Q: The target is an Immunity protein 35 domain-containing protein from Pseudomonas, with this sequence: MISFEESLDMVINHLSKSPMPLVITYSEGFPDGWLFCFNSKQYVETGDFSFQLVGNGPIFVDKDTGELHFFGTALPPKEYVEEYSLRKRDKK

The starting design is a 91-residue minibinder: GFEGLSEEEKKELLEEKIEEIKEKEIEKYESEEAKKEIERQAEQIKELLKKAEKLEEIEKLIERSLLVADQPKPVVKELLEKIFKAVKEIQ

Predicted complex (target, then binder):
């Protein structure tokens, strides 16, 4: 089982692959892992909408496997986490 | 050609094109989640277009979004690529 700090480091490392600076704007803990939302650093710092990302769904880290899961933008983030946890239990 | 159009006229044309693209992309999928994804993102881009002074702002915003690793989802990526092409053609 991995910690929040380990999950955070993994997401930061993943975001660093993008050619522009990205920052985490929100995080939340759940029974099966950690949820992270993000946007461009420049959008967060300036409010300039032209730096806003579209289609950037939340990243979920499973605390048992350490795998990153990339959710969509059609549902509230919490609903994606609930769906993920249901599917995880059904596989067992 | 589009060379004689004002920026406002170009924005109106792009808005119409985004709506057409949205409707076509929605028809490709049975999944309600995919349809919601397409609708939500197309409407968000139209809202941002209303704020833009130049289409270049929308072009760059989409280009940046397409460069985020493992994002967006394939359905949204395809939508964004088609809108990106339309922005470049109108400019």
């Amino acid at each position: 089982m991995i910690s929040f700090e380990e999950s955070l480091d993994m997401v930061i490392n993943h975001l660093s692959k993008s050619p522009m600076p990205l920052v985490i704007t929100y995080s939340e803990g759940f029974p099966d892992g950690w949820l992270f939302c993000f946007n461009s650093k420049q959008y967060v710092e300036t409010g300039d909408f032209s730096f806003q990302l579209v289609g950037n769904g939340p990243i979920f880290v499973d605390k048992d496997t350490g795998e990153l899961h990339f959710f969509g933008t059609a549902l509230p983030p919490k609903e994606y986490v609930e769906e993920y946890s249901l599917r995880k239990r059904d596989k067992k | 050609g589009f060379e004689g159009l004002s920026e406002e006229e170009k924005k109106e044309l792009l808005e119409e094109k985004i709506e057409e693209i949205k409707e076509k992309e929605i028809e490709k999928y049975e999944s309600e989640e995919a349809k919601k994804e397409i609708e939500r993102q197309a409407e968000q881009i139209k809202e941002l277009l209303k704020k833009a002074e130049k289409l270049e702002e929308i072009e760059k915003l989409i280009e940046r979004s397409l460069l985020v690793a493992d994002q967006p989802k394939p359905v949204v990526k395809e939508l964004l690529e088609k809108i990106f092409k339309a922005v470049k053609e109108i400019q």

Where do they meet?

A: Binder helices 2 and 3 and the loop after helix 3 cover the target's Phe49 to Gly57 and Phe70 to Ala74 stretches, and a patch around its His14 and Phe38. All structures and effects on binding here are computed, not measured.

Q: What does E37V+A69M do to the starting design?

A: Predicted binding is reduced. In helix 2, Glu37 hydrogen-bonds to target Thr73 and Ala74, whereas valine only rests against Ala74. In the loop, Met69 touches target Gly55 but gives up Ala69's backbone bonds to target His14 and Ser18. Either loss could matter.

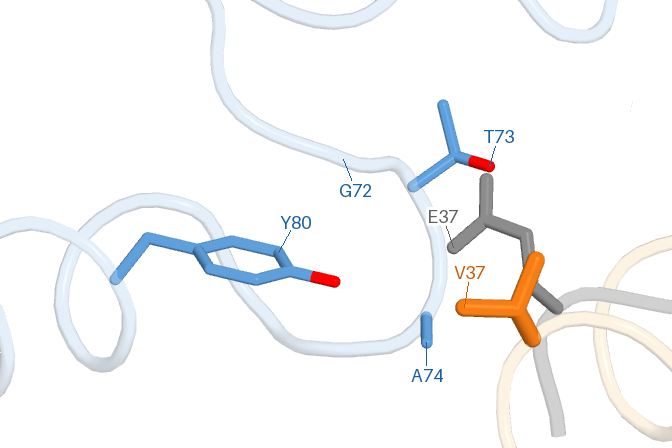
E37V near target Gly72, Thr73 and Ala74, with the old side chain gray, the new one orange and target residues blue. Here and below, any dashes link polar atoms that lie close in one sampled model; the text goes by what most predictions agree on, which may be fewer bonds.

Q: And E57L+A69H?

A: Predicted binding is essentially unchanged, so the starting design stays. Leu57 in helix 3 lies against target Phe49, which glutamate only grazed. His69 meets target Lys17 and Ser18, keeping the backbone bond to Ser18 but not to His14.

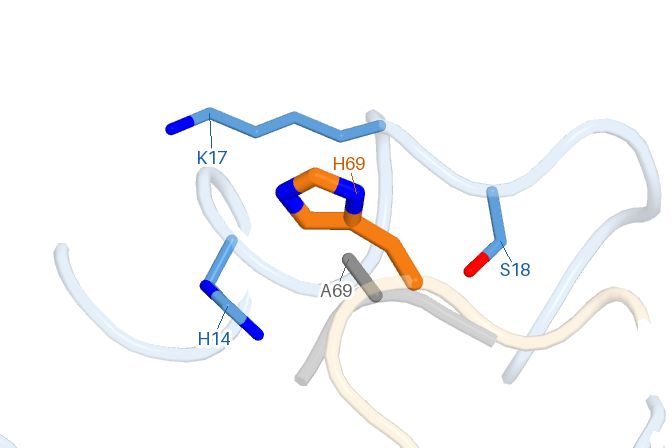
A69H beside target His14, Lys17 and Ser18.

Q: What about Q71Y+K73S, both in that loop?

A: The pair is predicted to be tolerated, without a gain, and is not kept. Gln71 bonds to the backbone of target Gly57; tyrosine instead bonds to target His14 and nestles among Leu15, Phe38, Ile59 and Phe70. Ser73 loses Lys73's backbone bond to target Phe70 and its contact with Phe71 and Gly72. A gain and a loss may cancel.

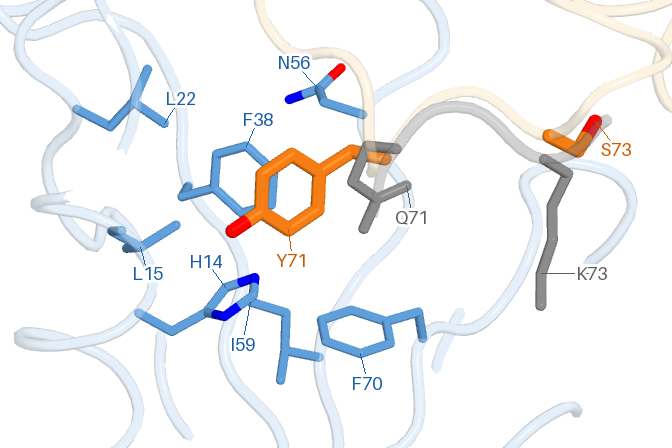
Q71Y+K73S with target His14, Leu15, Phe38, Ile59 and Phe70.

Q: How does E25V+R64N+P72L fare?

A: It is predicted to improve binding and becomes the current lead. Asn64 in helix 3 keeps arginine's bond to the backbone of target Ser50 and its contact with Phe51, and adds Met20. Leu72 sits on target Gly55, as proline did, and position 25 in helix 1 has no steady contact either way. Binder Glu57 and Ile58 also settle against target Phe49. No single mutation can be credited.

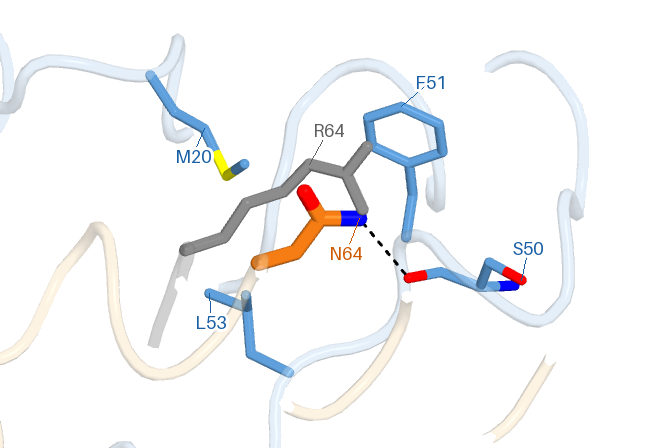
R64N among target Met20, Ser50 and Phe51.

Q: What does Q44R+L67Y do to that lead?

A: The calculation disfavors it. Arg44 in helix 2 lies on target Val54, as glutamine did, and Tyr67 in helix 3 presses on target Pro19 and Met20, which leucine only brushed. The contacts do not explain the decline.

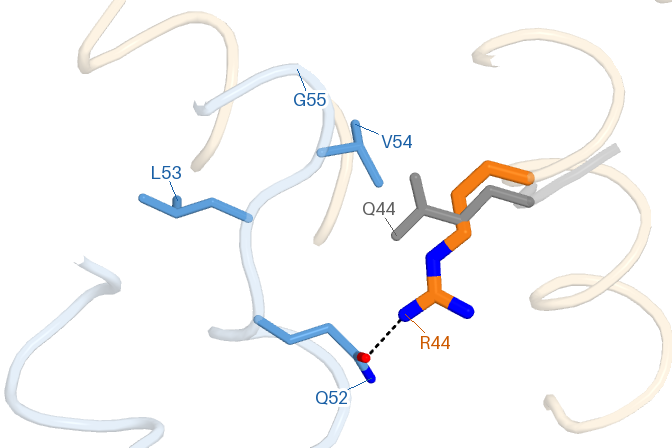
Q44R next to target Val54 and Gly55.

Q: And the conservative set E37D+R40K+E57Q?

A: It is predicted to impair binding. Asp37 keeps the bonds to target Thr73 and Ala74 but trades contact with Gly72 for Ala74. Lys40, a turn along helix 2, adds a bond to the backbone of target Thr73, while Gln57 drops a backbone bond to target Ser50. Binder Ile58 and Asn64 also lose aromatic contacts. No cause stands out.

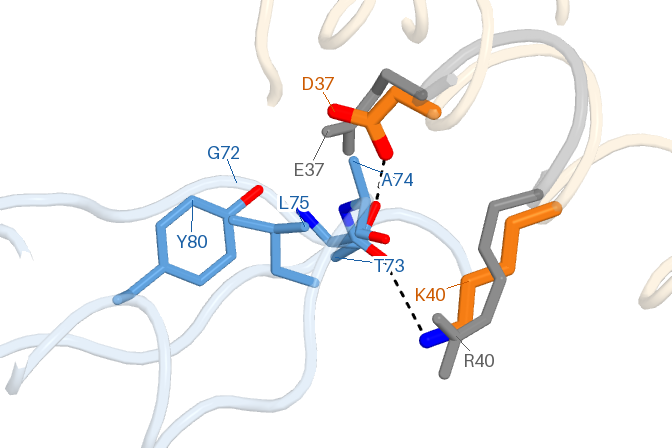
E37D+R40K along target Gly72, Thr73 and Ala74.

Q: What happens with N64L+S65W in helix 3?

A: The design is much less likely to bind, by the model. Leu64 still touches target Met20 and Phe51, but its side chain cannot bond to the Ser50 backbone. Trp65 replaces serine's bond to the backbone of target Val54 with one to Gln52, and lies across Leu53 and Val54. Binder Ala52 and Glu57 leave target Phe49, suggesting that the bulk shifts the helix.

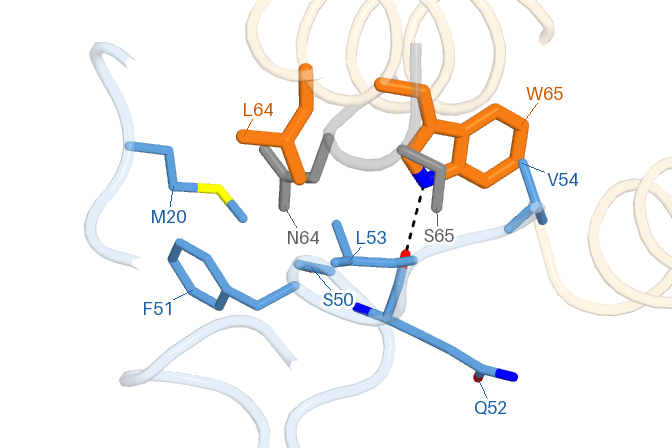
N64L+S65W against target Met20, Ser50, Gln52 and Val54.

Q: How about R40K+A52F+K73R?

A: Predicted binding is sharply reduced. Lys40 bonds to target Thr73. Phe52, in the loop after helix 2, touches target Phe49 and Ser50, but binder Glu57 and Ile58 lose Phe49, perhaps displaced by the ring. Arg73 keeps the positive charge yet loses the bond to target Phe70 and only skims Gly72.

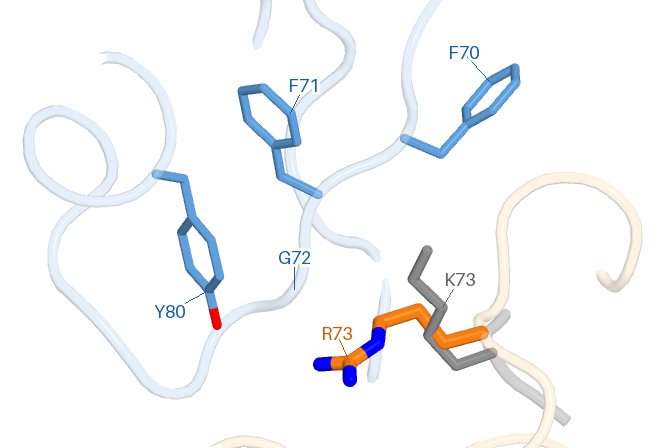
K73R near target Phe70, Phe71 and Gly72.

Q: Then E57I+N64L?

A: The calculation strongly disfavors it. Ile57 touches target Phe49 and Ser50, and Leu64 retains Met20 and Phe51, but both positions lose their hydrogen bonds to Ser50. Binder Ile58 and Leu61 also come away from target Phe49.

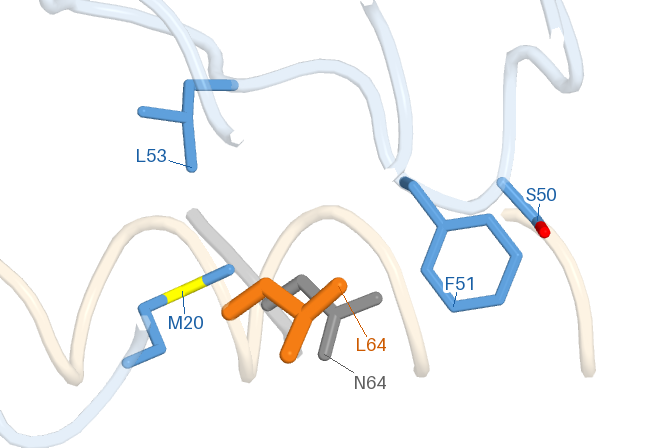
N64L beside target Met20, Ser50 and Phe51.

Q: What of E57V+N64M?

A: This is predicted to be very damaging. Val57 and Met64 make the same contacts as isoleucine and leucine, and lose the same bonds to target Ser50. Every hydrophobic replacement at 64 so far accompanies a large drop, suggesting a preference for polarity there, though each comes with another mutation.

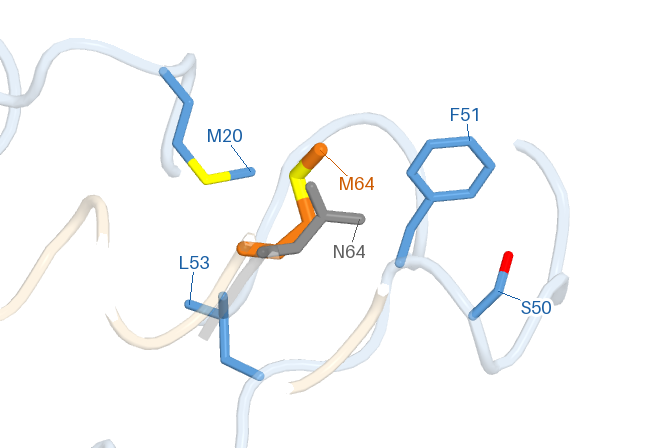
N64M with target Met20, Ser50 and Phe51.

Q: What does E33R+V68N do?

A: Predicted binding is improved, making this the current lead. Glu33 in helix 2 bonds to target Tyr80 but starts out near the like-charged Glu83. Arginine forms a salt bridge with that glutamate and lies along target Ala74 and Leu75, plausibly turning repulsion into attraction. In the loop, Asn68 exchanges valine's packing on target Met20, Leu22 and Leu53 for a bond to Ser18. Either mutation may contribute.

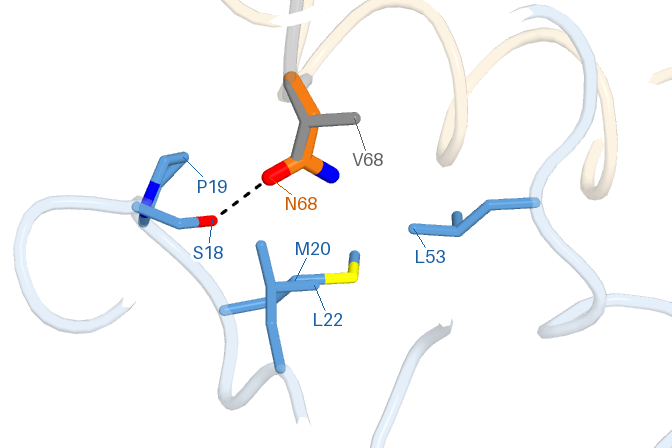
V68N among target Ser18, Met20, Leu22 and Leu53.

Q: And L61F+N68F+L72M on the new lead?

A: The set is predicted to impair binding severely. Leu61 in helix 3 spans target Phe49, Ser50, Gln52 and Val54; phenylalanine gains Leu53 but loses Phe49. Phe68 touches target Leu53 and forfeits the Ser18 bond, while Met72 keeps target Gly55 but not Asn56. The larger rings may fit this surface poorly.

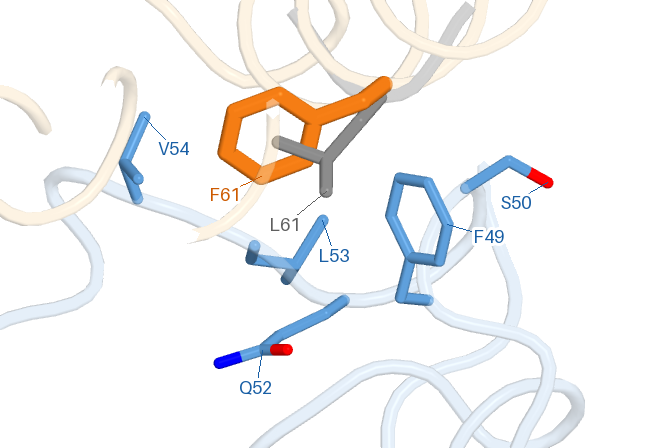
L61F over target Phe49, Ser50, Gln52 and Val54.

Q: What about S65K+Q71M?

A: The design is far less likely to bind, by the model, which cannot place it reliably, so its new contacts are unknown. In the lead, Ser65 bonds to the backbone of target Val54 and Gln71 to target His14. Lysine, like tryptophan, may be too large for serine's place, and methionine lacks glutamine's hydrogen-bonding amide.

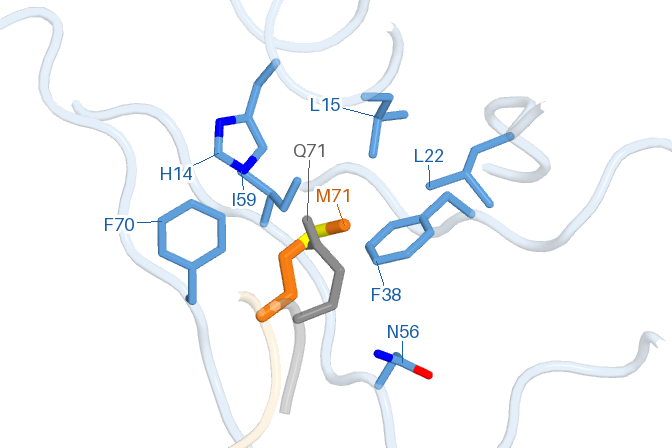
Q71M with target His14, Leu15 and Phe38.

Q: How does E37Y+A52G fare?

A: Predicted binding is greatly reduced. Tyr37 covers target Gly72 to Ala74 and bonds to Tyr80, but loses glutamate's bonds to Thr73, and binder Gln41 loses its bond there too. Gly52 nearly lets go of target Phe49 and may loosen its loop.

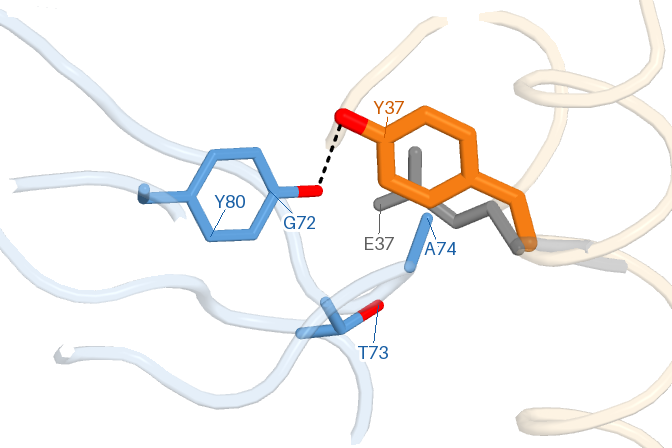
E37Y beside target Gly72, Thr73, Ala74 and Tyr80.

Q: And E57Q+Q71Y?

A: The calculation favors it, and it becomes the current lead. Gln57 stays on target Phe49, without the backbone bond to Ser50. Tyr71 bonds to both the side chain and backbone of target His14, and extends glutamine's Phe38 contact to Leu15, Asn56 and Phe70. A ring with a polar tip seems suited to this mostly hydrophobic pocket. Unlike the earlier Q71Y design, this one keeps Lys73, but other differences prevent assigning credit.

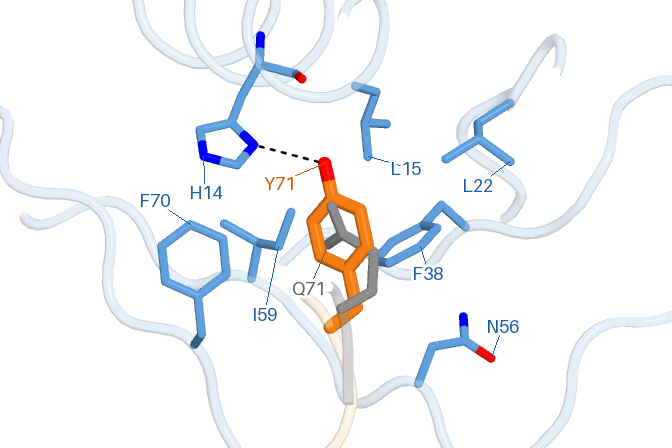
Q71Y among target His14, Leu15, Phe38, Asn56 and Phe70.

Q: What does K60E+N64Q do in helix 3?

A: Predicted binding is about the same, and the lead stays. Glu60 gives up lysine's contact with target Phe51 and bonds to Ser50. Gln64 keeps target Met20 but loses the bond to the Ser50 backbone. That bond therefore looks dispensable, at least when Glu60 supplies another and position 64 stays polar.

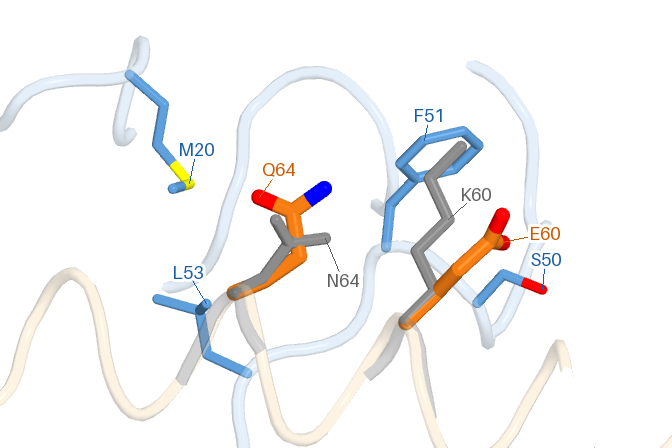
N64Q+K60E near target Met20, Ser50 and Phe51.

Q: What about R40S+Q41T+L48N in helix 2?

A: The set is predicted to be tolerated, with no advantage, and is not kept. Ser40 retains arginine's bond to the backbone of target Thr73 and adds one to its side chain. Thr41 loses glutamine's bonds to target Gly55 and Thr73, but binder Gln44 picks up the Gly55 backbone, perhaps compensating. Asn48 has little of leucine's contact with target Phe49 and Gln52.

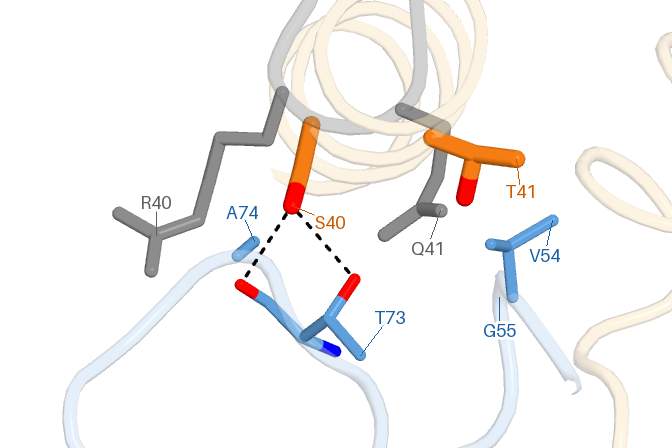
R40S+Q41T by target Gly55, Thr73 and Ala74.

Q: And L61H+L67N?

A: Predicted binding is reduced. His61 adds bonds to the backbone of target Phe49 and Gln52, but no longer packs against Phe49, and binder Lys51 and Ala52 leave that ring too. Asn67 loses leucine's contact with target Met20. The new bonds apparently do not repay the lost packing.

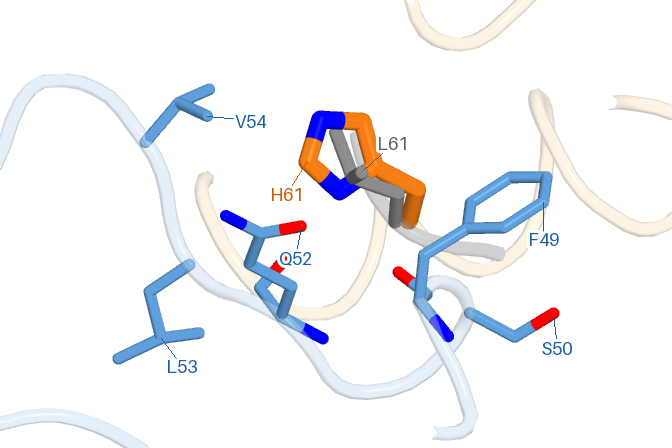
L61H with target Phe49, Ser50, Gln52 and Val54.

Q: What happens with L61D+Y71F?

A: It is predicted to impair binding. Asp61 holds only target Ser50, abandoning Phe49, Gln52 and Val54, a largely hydrophobic spot that probably suits a charge poorly. Phe71 stays against target His14, Leu15 and Phe38 but, lacking the hydroxyl, makes neither bond to His14. Both losses could count.

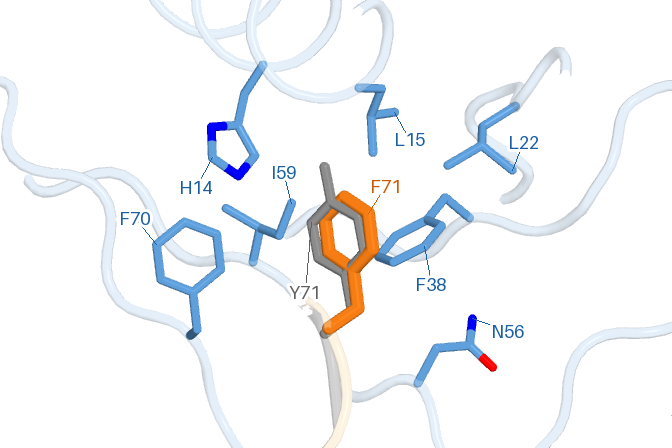
Y71F among target His14, Leu15, Leu22 and Phe38.

Q: Which design is best overall?

A: The lead carrying E25V+E33R+E57Q+R64N+V68N+Q71Y+P72L. Its predicted binding is greatly improved over the start, and its interface is modelled with confidence.

Its sequence is: GFEGLSEEEKKELLEEKIEEIKEKVIEKYESERAKKEIERQAEQIKELLKKAEKLEQIEKLIENSLLNADYLKPVVKELLEKIFKAVKEIQ

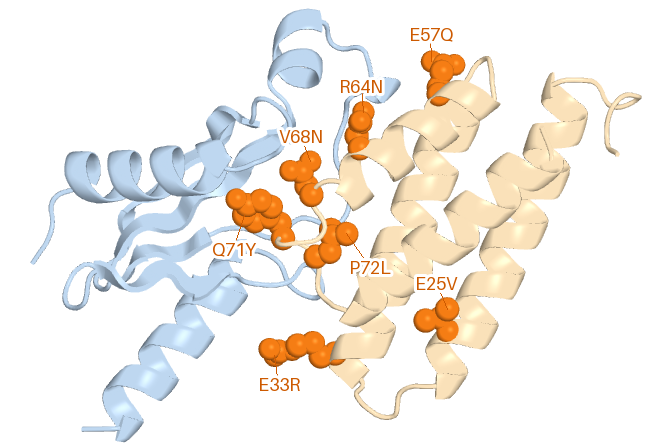
The final complex, with the target pale blue, the binder pale orange and side chains that differ from the start as orange spheres.

Q: So what does this target want from a binder?

A: Every step combines mutations, so individual preferences are inferences. On helix 2, the predictions favor Arg33 opposite target Glu83, and Glu37 bonding to target Thr73 and Ala74. Positions 40, 41 and 48 appear more forgiving.

On helix 3, they favor Leu61 across target Phe49, Gln52 and Val54, a polar residue such as asparagine at 64 beside target Ser50, and small Ser65 at the Val54 backbone. In the following loop, they favor Asn68 bonding to target Ser18, Tyr71 filling the pocket at target His14 and Phe38, and Lys73 reaching the backbone of target Phe70.

The predictions disfavor designs with hydrophobic residues at 64, large ones at 65, or any of the tested replacements for Glu37, Ala52 or Leu61. Extra bulk is best avoided where it costs hydrogen bonds to the target's loops or pulls the binder off target Phe49.